# A minibinder against a bacterial gamma carbonic anhydrase family protein

Target, a gamma carbonic anhydrase family protein: MSGFWIHESAVVIGDVSLADDVSVWPTAVIRGDVERIVIGARSNVQDGAVIHADPGKPTIVGEDCVIGHRAVVHGTILEDGVLVGMGAILLNNVRVGAGKHHRGQARW

Starting binder: SGAWEVYPLPGGAAVALKGPVAEDPEIRELMRRLQAASPEEQPAILEELRARAREHRDDPEPWALIIFMPAPNQ

The predicted pose of the binder on its target:
């Protein structure tokens, strides 16, 4: 049976939806306490990444996404197959298309 | 304290609860309904569950509700 995995040092709070083969790595923070957080199948939230949202602006991560080390994903919709590079900062109302790469810090 | 309470559902979905939501009588009743529900019935009950859990957003203790949805059978 498939499932998901959350490292013991990661913090998950609030309303969070996870699909098959999602992994949440050491020290990552997923806060669905203001708005819903959704993470699609086979996506990973790597070490130290932070996922949050604002009212009315849920964060939705599609399938097969990579949320790189220390990335910040906030109020953002990531379509399937997106790679968010280490240290990238994605803020409210950003939509990132499938297969695109964000290296370092993103701009809106 | 702080342990996850995990509830497998028919069809392979699951719900994990942590904090005050795990003790909420209305949430516990919704969990009983979910555990008896077919996969087709689960989405509506899950939305009720999400709505009730969000009433805890101002609780002094952290809470968590994880909804796990497996991939369709291959």
């Amino acid at each position: 049976m498939s499932g998901f995995w959350i490292h013991e040092s990661a913090v998950v709070i609030g309303d969070v939806s996870l699909a098959d083969d999602v992994s949440v790595w050491p020290t990552a923070v997923i806060r669905g306490d203001v708005e819903r957080i959704v993470i699609g199948a086979r996506s990973n939230v790597q070490d130290g990444a932070v996922i949050h949202a604002d009212p009315g602006k849920p964060t939705i991560v599609g399938e097969d996404c990579v949320i790189g080390h220390r990335a910040v994903v906030h109020g953002t919709i990531l379509e399937d197959g997106v790679l968010v590079g280490m240290g990238a900062i994605l803020l409210n109302n950003v939509r990132v298309g499938a297969g695109k790469h964000h290296r370092g810090q993103a701009r809106w | 304290s702080g342990a996850w309470e995990v509830y497998p559902l028919p069809g392979g979905a699951a719900v994990a609860l942590k904090g005050p939501v795990a003790e909420d009588p209305e949430i516990r009743e919704l969990m009983r309904r979910l555990q008896a529900a077919s996969p087709e019935e689960q989405p509506a009950i899950l939305e009720e569950l999400r709505a009730r859990a969000r009433e805890h957003r101002d609780d002094p203790e952290p809470w968590a509700l994880i909804i796990f949805m497996p991939a369709p059978n291959q």

All structures and binding effects described here were computed predictions, not measurements.

## The binder's second helix and third strand

With tryptophan in place of Arg57 and valine in place of Met69, the binder's predicted binding got worse. In the parent, the best design so far, Arg57 grazed target Asp33 and the Met69 backbone hydrogen-bonded to target Leu18. The mutant could not be placed reliably on the target, leaving the cause unclear.

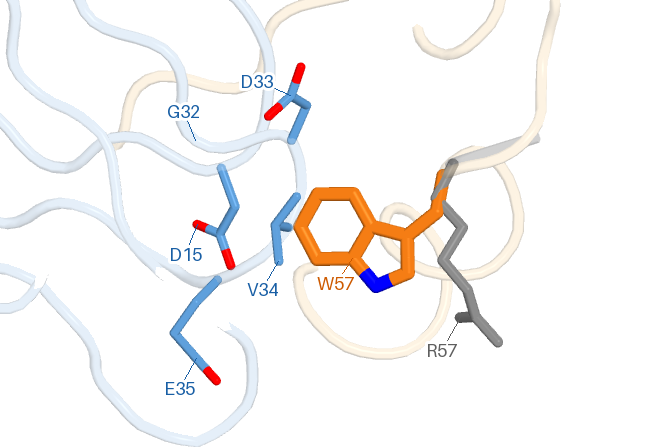
Tryptophan (new, orange) in place of Arg57 (old, gray), with target Asp15, Asp33 and Val34 (blue). Throughout, dashed lines are the polar contacts of just the one model drawn; the text goes by what most predictions agree on, which may be fewer bonds.

The mutant bearing tyrosine in place of Arg50, valine in place of Leu65 and threonine in place of Ile67 was predicted to engage the target less tightly than the parent. Arg50 had formed a salt bridge with target Asp15, while the other two residues paired with the target backbone at Gly14, Val16 and Leu18. No dependable complex emerged, but losing the positive charge plausibly contributed.

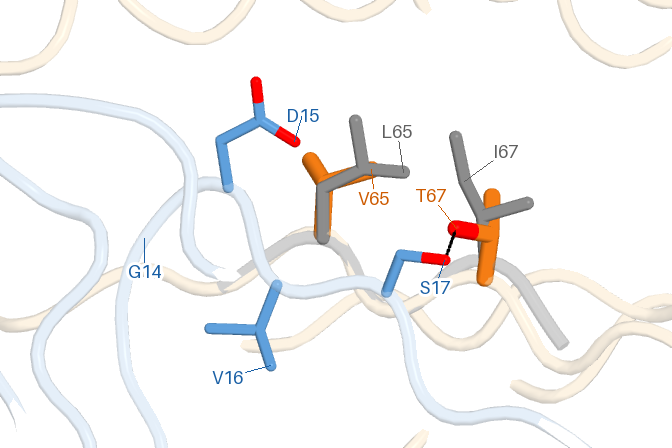
Threonine in place of Ile67 and valine in place of Leu65, with target Gly14 to Ser17.

When tyrosine in place of Arg54, valine in place of both Trp63 and Ile66, and methionine in place of Ile67 were applied, modelled binding weakened. The mutant's position was uncertain. Possible losses included the salt bridge from Arg54 to target Asp15 and the fit of Ile66 against target Phe4, Val12 and Leu18.

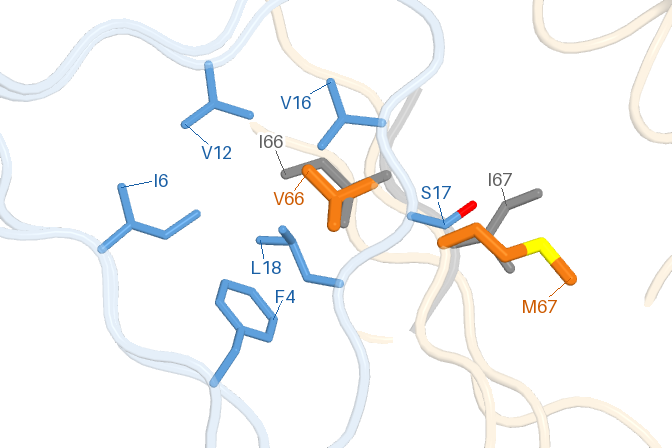
Valine in place of Ile66 and methionine in place of Ile67, with target Phe4, Val12, Val16 and Leu18.

For tyrosine in place of Ala16, phenylalanine in place of Trp63 and histidine in place of Pro70, the computed verdict was a greatly improved binder. From the second strand, Tyr16 reached target Phe4, where alanine had made no lasting contact. In the loop after the third strand, His70 hydrogen-bonded to target Asp20, which proline had only brushed. Phe63 kept the backbone bond to target Gly14. The added aromatic and polar contacts may both have helped, although no edit was isolated. This mutant became the parent.

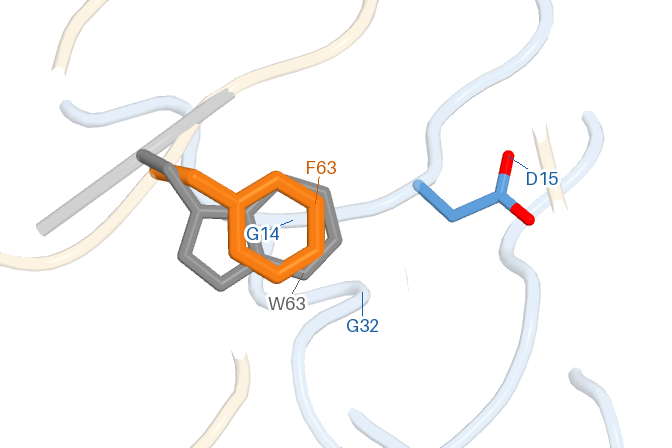
Phenylalanine in place of Trp63, with target Gly14, Asp15 and Gly32.

The mutant with glutamate in place of Arg50, valine in place of Leu65 and phenylalanine in place of Met69 was predicted to be strongly affinity-lowering. It yielded no trustworthy structure. Glutamate would presumably repel target Asp15, arginine's former partner, though the strand edits may also have disturbed backbone pairing.

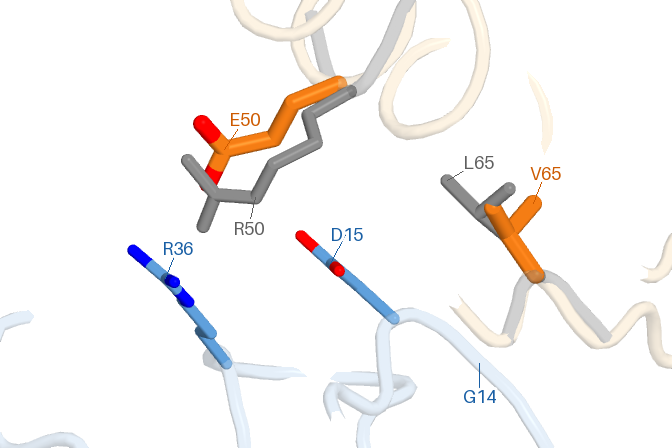
Glutamate in place of Arg50 and valine in place of Leu65, laid onto the parent's pose, with target Gly14, Asp15 and Arg36.

## The third strand and its following loop

Proline in place of Ala64 and histidine in place of Phe68 left the predicted hold on the target far looser. Ala64 lay between binder residues bonded to the target backbone, and Phe68 had rested against target Gly3, Phe4, Ala19 and Asp20. The bound arrangement was unresolved, but proline, which lacks an amide hydrogen, may have distorted the strand.

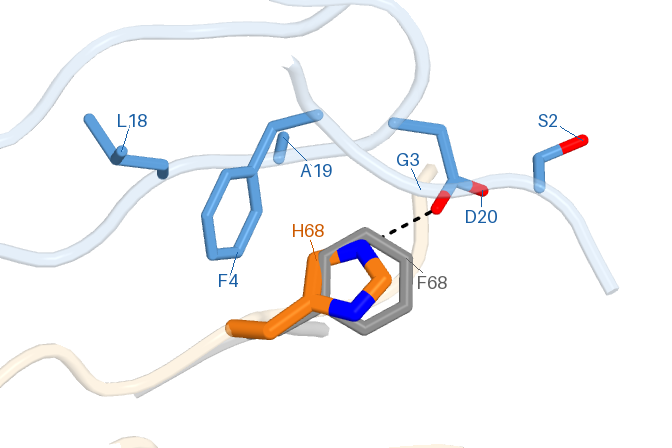
Histidine in place of Phe68, with target Gly3, Phe4, Ala19 and Asp20.

With threonine in place of Phe68 and serine in place of His70, computed binding got much worse. No reliable complex was obtained. These short polar side chains probably could not reproduce the ring contact with target Phe4 or histidine's reach to target Asp20.

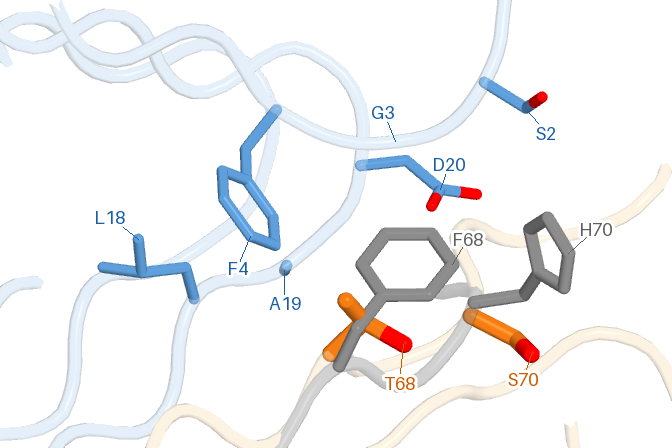
Threonine in place of Phe68 and serine in place of His70, with target Phe4, Ala19 and Asp20.

The mutant bearing leucine in place of both Ile66 and Phe68 was expected to bind far less tightly than the parent. Leu66 touched target Val16 instead of Val12, and neither Leu68 nor His70 lay against target Asp20. Since both replacements were hydrophobic, side-chain shape appeared to matter.

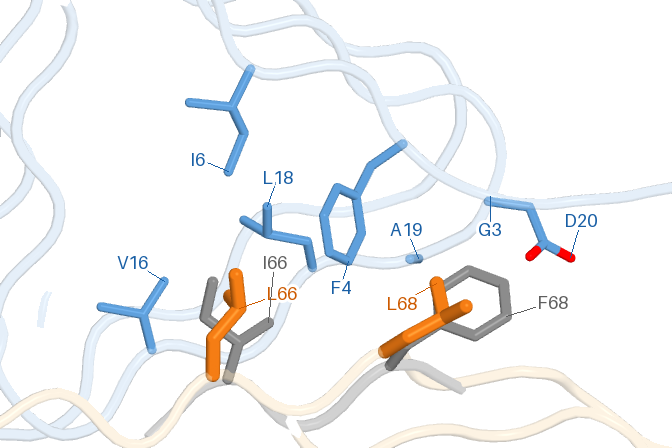
Leucine in place of both Phe68 and Ile66, with target Phe4, Val16, Leu18 and Asp20.

When arginine was introduced in place of both Lys18 and Ala71, predicted binding strengthened. Binder Arg18 hydrogen-bonded to the backbone of target Val12, whereas lysine had lacked a steady partner. Arg71 retained the backbone bond to target Asp20 and added a salt bridge to target Glu63, suggesting that positive charge suited this acidic region. Both edits were carried forward.

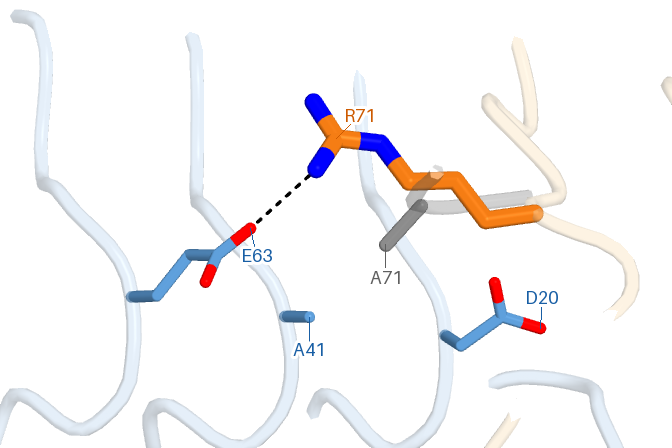
Arginine in place of Ala71, with target Asp20, Ala41 and Glu63.

For proline in place of Ser38, valine in place of Ala64 and histidine in place of Phe68, the prediction was a roughly equivalent binder. Pro38, like serine, made no lasting contact. Val64 settled against target Ile13, while His68 covered less of the target than phenylalanine but still met target Phe4 and hydrogen-bonded to target Asp20. Gains and losses may have cancelled, and the parent was retained.

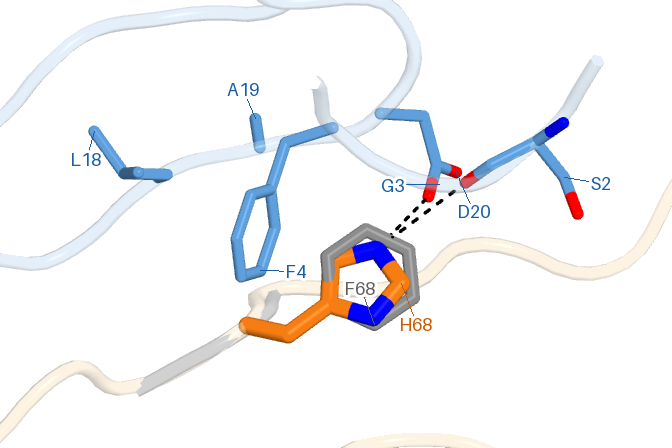
Histidine in place of Phe68, with target Ser2, Phe4 and Asp20.

## The helical and aromatic contacts

The mutant with alanine in place of Arg50, tryptophan in place of Phe63 and leucine in place of His70 was computed to be sharply affinity-lowering. Its placement was doubtful, but alanine could not maintain the salt bridge to target Asp15, nor leucine the side-chain hydrogen bond to target Asp20.

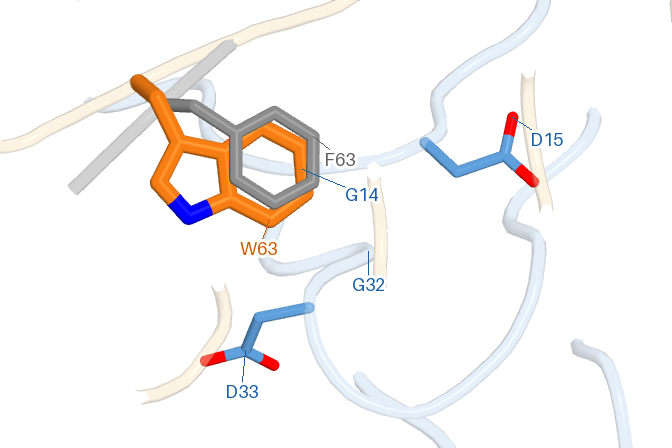
Tryptophan in place of Phe63, with target Gly14, Asp15 and Asp33.

Alanine in place of Tyr16, tryptophan in place of Phe63 and tyrosine in place of Phe68 left the modelled hold looser. Ala16 lost contact with target Phe4. Trp63 reached target Asp15 and Tyr68 added hydrogen bonds to target Gly3 and Asp20, but these gains apparently did not compensate.

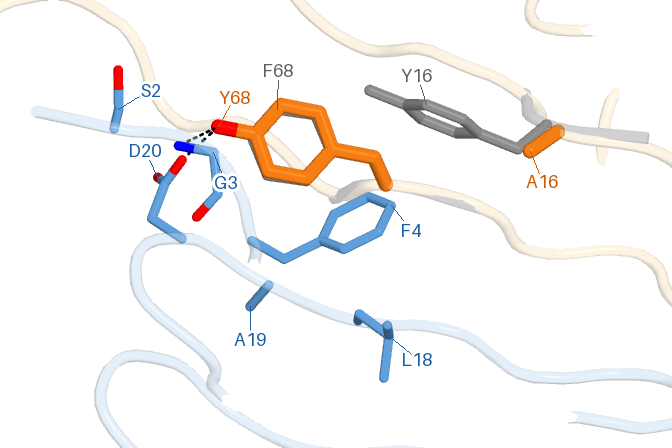
Tyrosine in place of Phe68 and alanine in place of Tyr16, with target Gly3, Phe4 and Asp20.

With tyrosine in place of Arg50 and phenylalanine in place of Gln74, predicted binding got far worse. No convincing complex resulted. Because Gln74 had made no steady contact, the lost salt bridge between Arg50 and target Asp15 was the likelier cause.

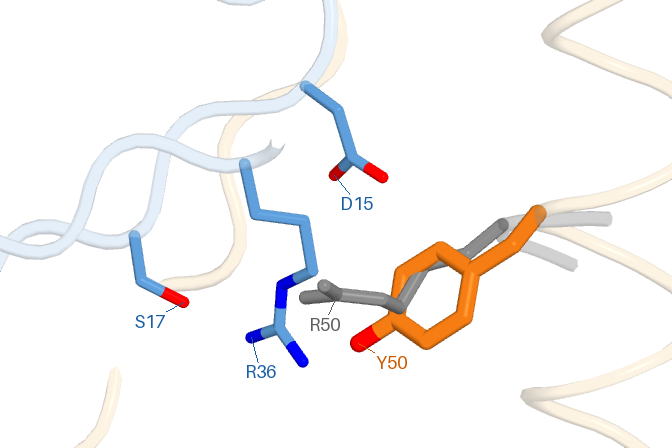
Tyrosine in place of Arg50, with target Asp15, Ser17 and Arg36.

## The side chains around the paired strands

The mutant bearing lysine in place of Arg57, glycine in place of Ala64 and alanine in place of Ile66 was predicted to engage the target much less tightly. Its binding mode remained uncertain. Alanine was probably too small to cover target Phe4, Val12 and Leu18, and glycine may have made the strand too flexible.

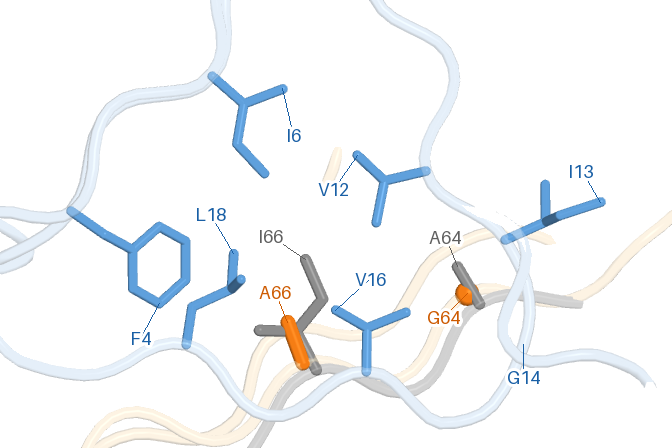
Alanine in place of Ile66 and glycine in place of Ala64, with target Phe4, Val12, Ile13 and Leu18.

When methionine in place of Tyr16, lysine in place of Arg18, valine in place of Ala64 and asparagine in place of Phe68 were applied, computed binding weakened greatly. Met16 still touched target Phe4 and Val64 met target Ile13, but Lys18 lost the bond to target Val12. Asn68 bonded to target Asp20 and the backbone of target Leu18, while binder Met69 lost its own bond to Leu18. Asparagine may therefore have competed with strand pairing.

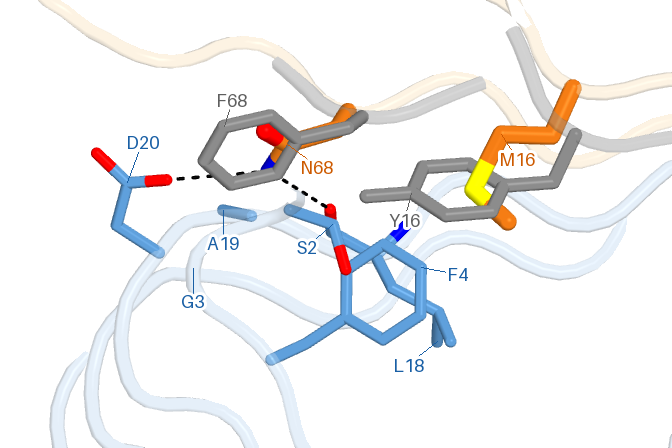
Asparagine in place of Phe68 and methionine in place of Tyr16, with target Phe4, Leu18 and Asp20.

For arginine in place of Glu5, lysine in place of both Glu55 and Arg71, and valine in place of Ala64, the predicted verdict was an improved binder. Val64, a good strand former, lay against target Ile13, which alanine had merely grazed. Lys71 preserved the salt bridge to target Glu63, although Arg18 lost its bond to target Val12. Arg5 and Lys55 had no steady partners, but their charge may have complemented the acidic site from a distance. Their separate contributions were unknown, and all four edits passed into the new parent.

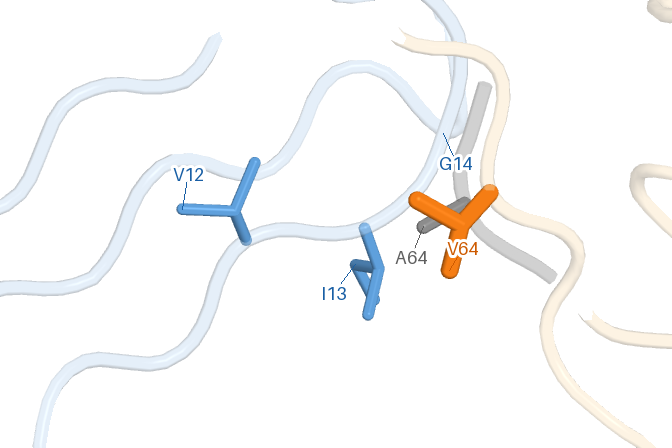
Valine in place of Ala64, with target Val12, Ile13 and Gly14.

The mutant with leucine in place of Tyr16, histidine in place of Phe68 and proline in place of His70 was modelled as strongly affinity-lowering. Pro70 gave up the hydrogen bond to target Asp20. However, His68 and Met69 gained bonds to that residue and Leu16 still met target Phe4, so the contacts did not readily explain so large a loss.

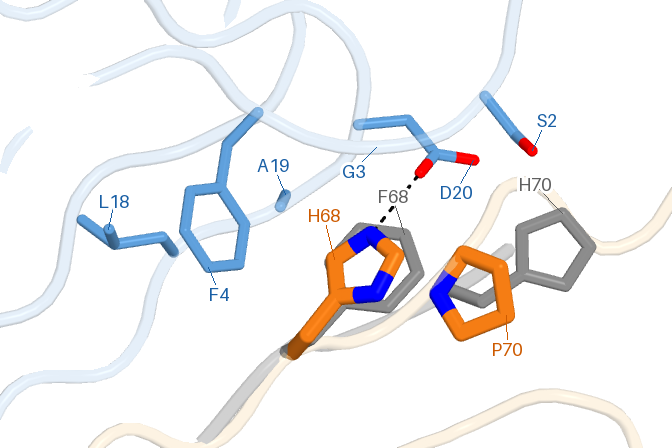
Histidine in place of Phe68 and proline in place of His70, with target Phe4, Ala19 and Asp20.

Phenylalanine in place of both Arg57 and Lys71, with tyrosine in place of Phe63, left the predicted hold looser. Phe57 exchanged a hydrogen bond to the backbone of target Val34 for contact with target Asp33, and Tyr63 no longer lay against target Asp15 or Asp33. Phe71 touched target Ala19 but forfeited the salt bridge to target Glu63. Neutral rings seemed less suited to these acidic surroundings than positive side chains.

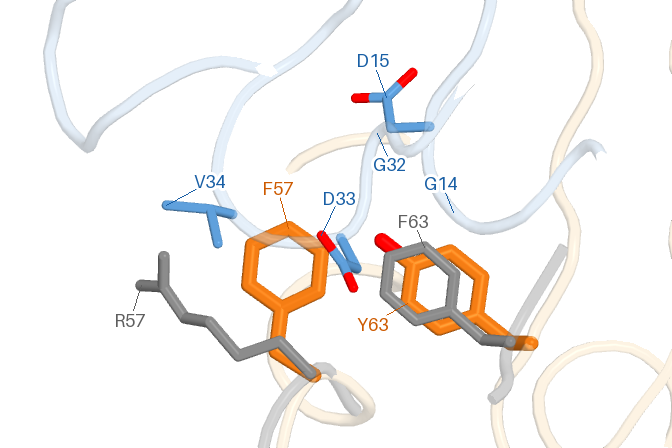
Tyrosine in place of Phe63 and phenylalanine in place of Arg57, with target Gly14, Asp15, Asp33 and Val34.

## The interface as a whole

The best design carried Arg5, Tyr16, Arg18, Lys55, Phe63, Val64, His70 and Lys71, and was predicted to bind far better than the starting binder, in a confidently modelled complex.

Final binder: SGAWRVYPLPGGAAVYLRGPVAEDPEIRELMRRLQAASPEEQPAILEELRARARKHRDDPEPFVLIIFMHKPNQ

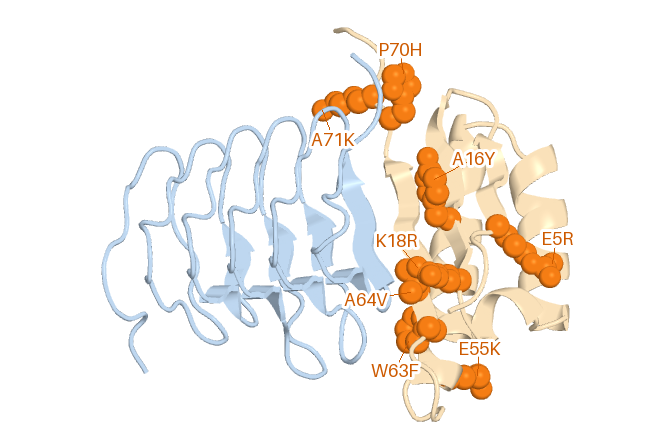
The final complex, with the target pale blue, the binder pale orange and side chains differing from the start as orange spheres.

The predictions favored a binder strand, residues 63 to 69, paired with the target backbone at Gly14, Val16 and Leu18. Its preferred side chains were hydrophobic: Phe63 beside target Gly14, Val64 against target Ile13, and Ile66 and Phe68 joining binder Tyr16 around target Phe4. Flanking this core, they favored positive or hydrogen-bonding partners for the target's acids, namely binder Arg50 for Asp15, His70 for Asp20, and lysine or arginine at position 71 for Glu63.

The predictions disfavored mutants that replaced binder Arg50, Ile66 or His70, put proline or glycine at position 64, or removed the ring at position 16 or 68. Histidine at 68 was tolerated in only one combination. Because every mutant combined several edits, these preferences for individual positions remained inferences.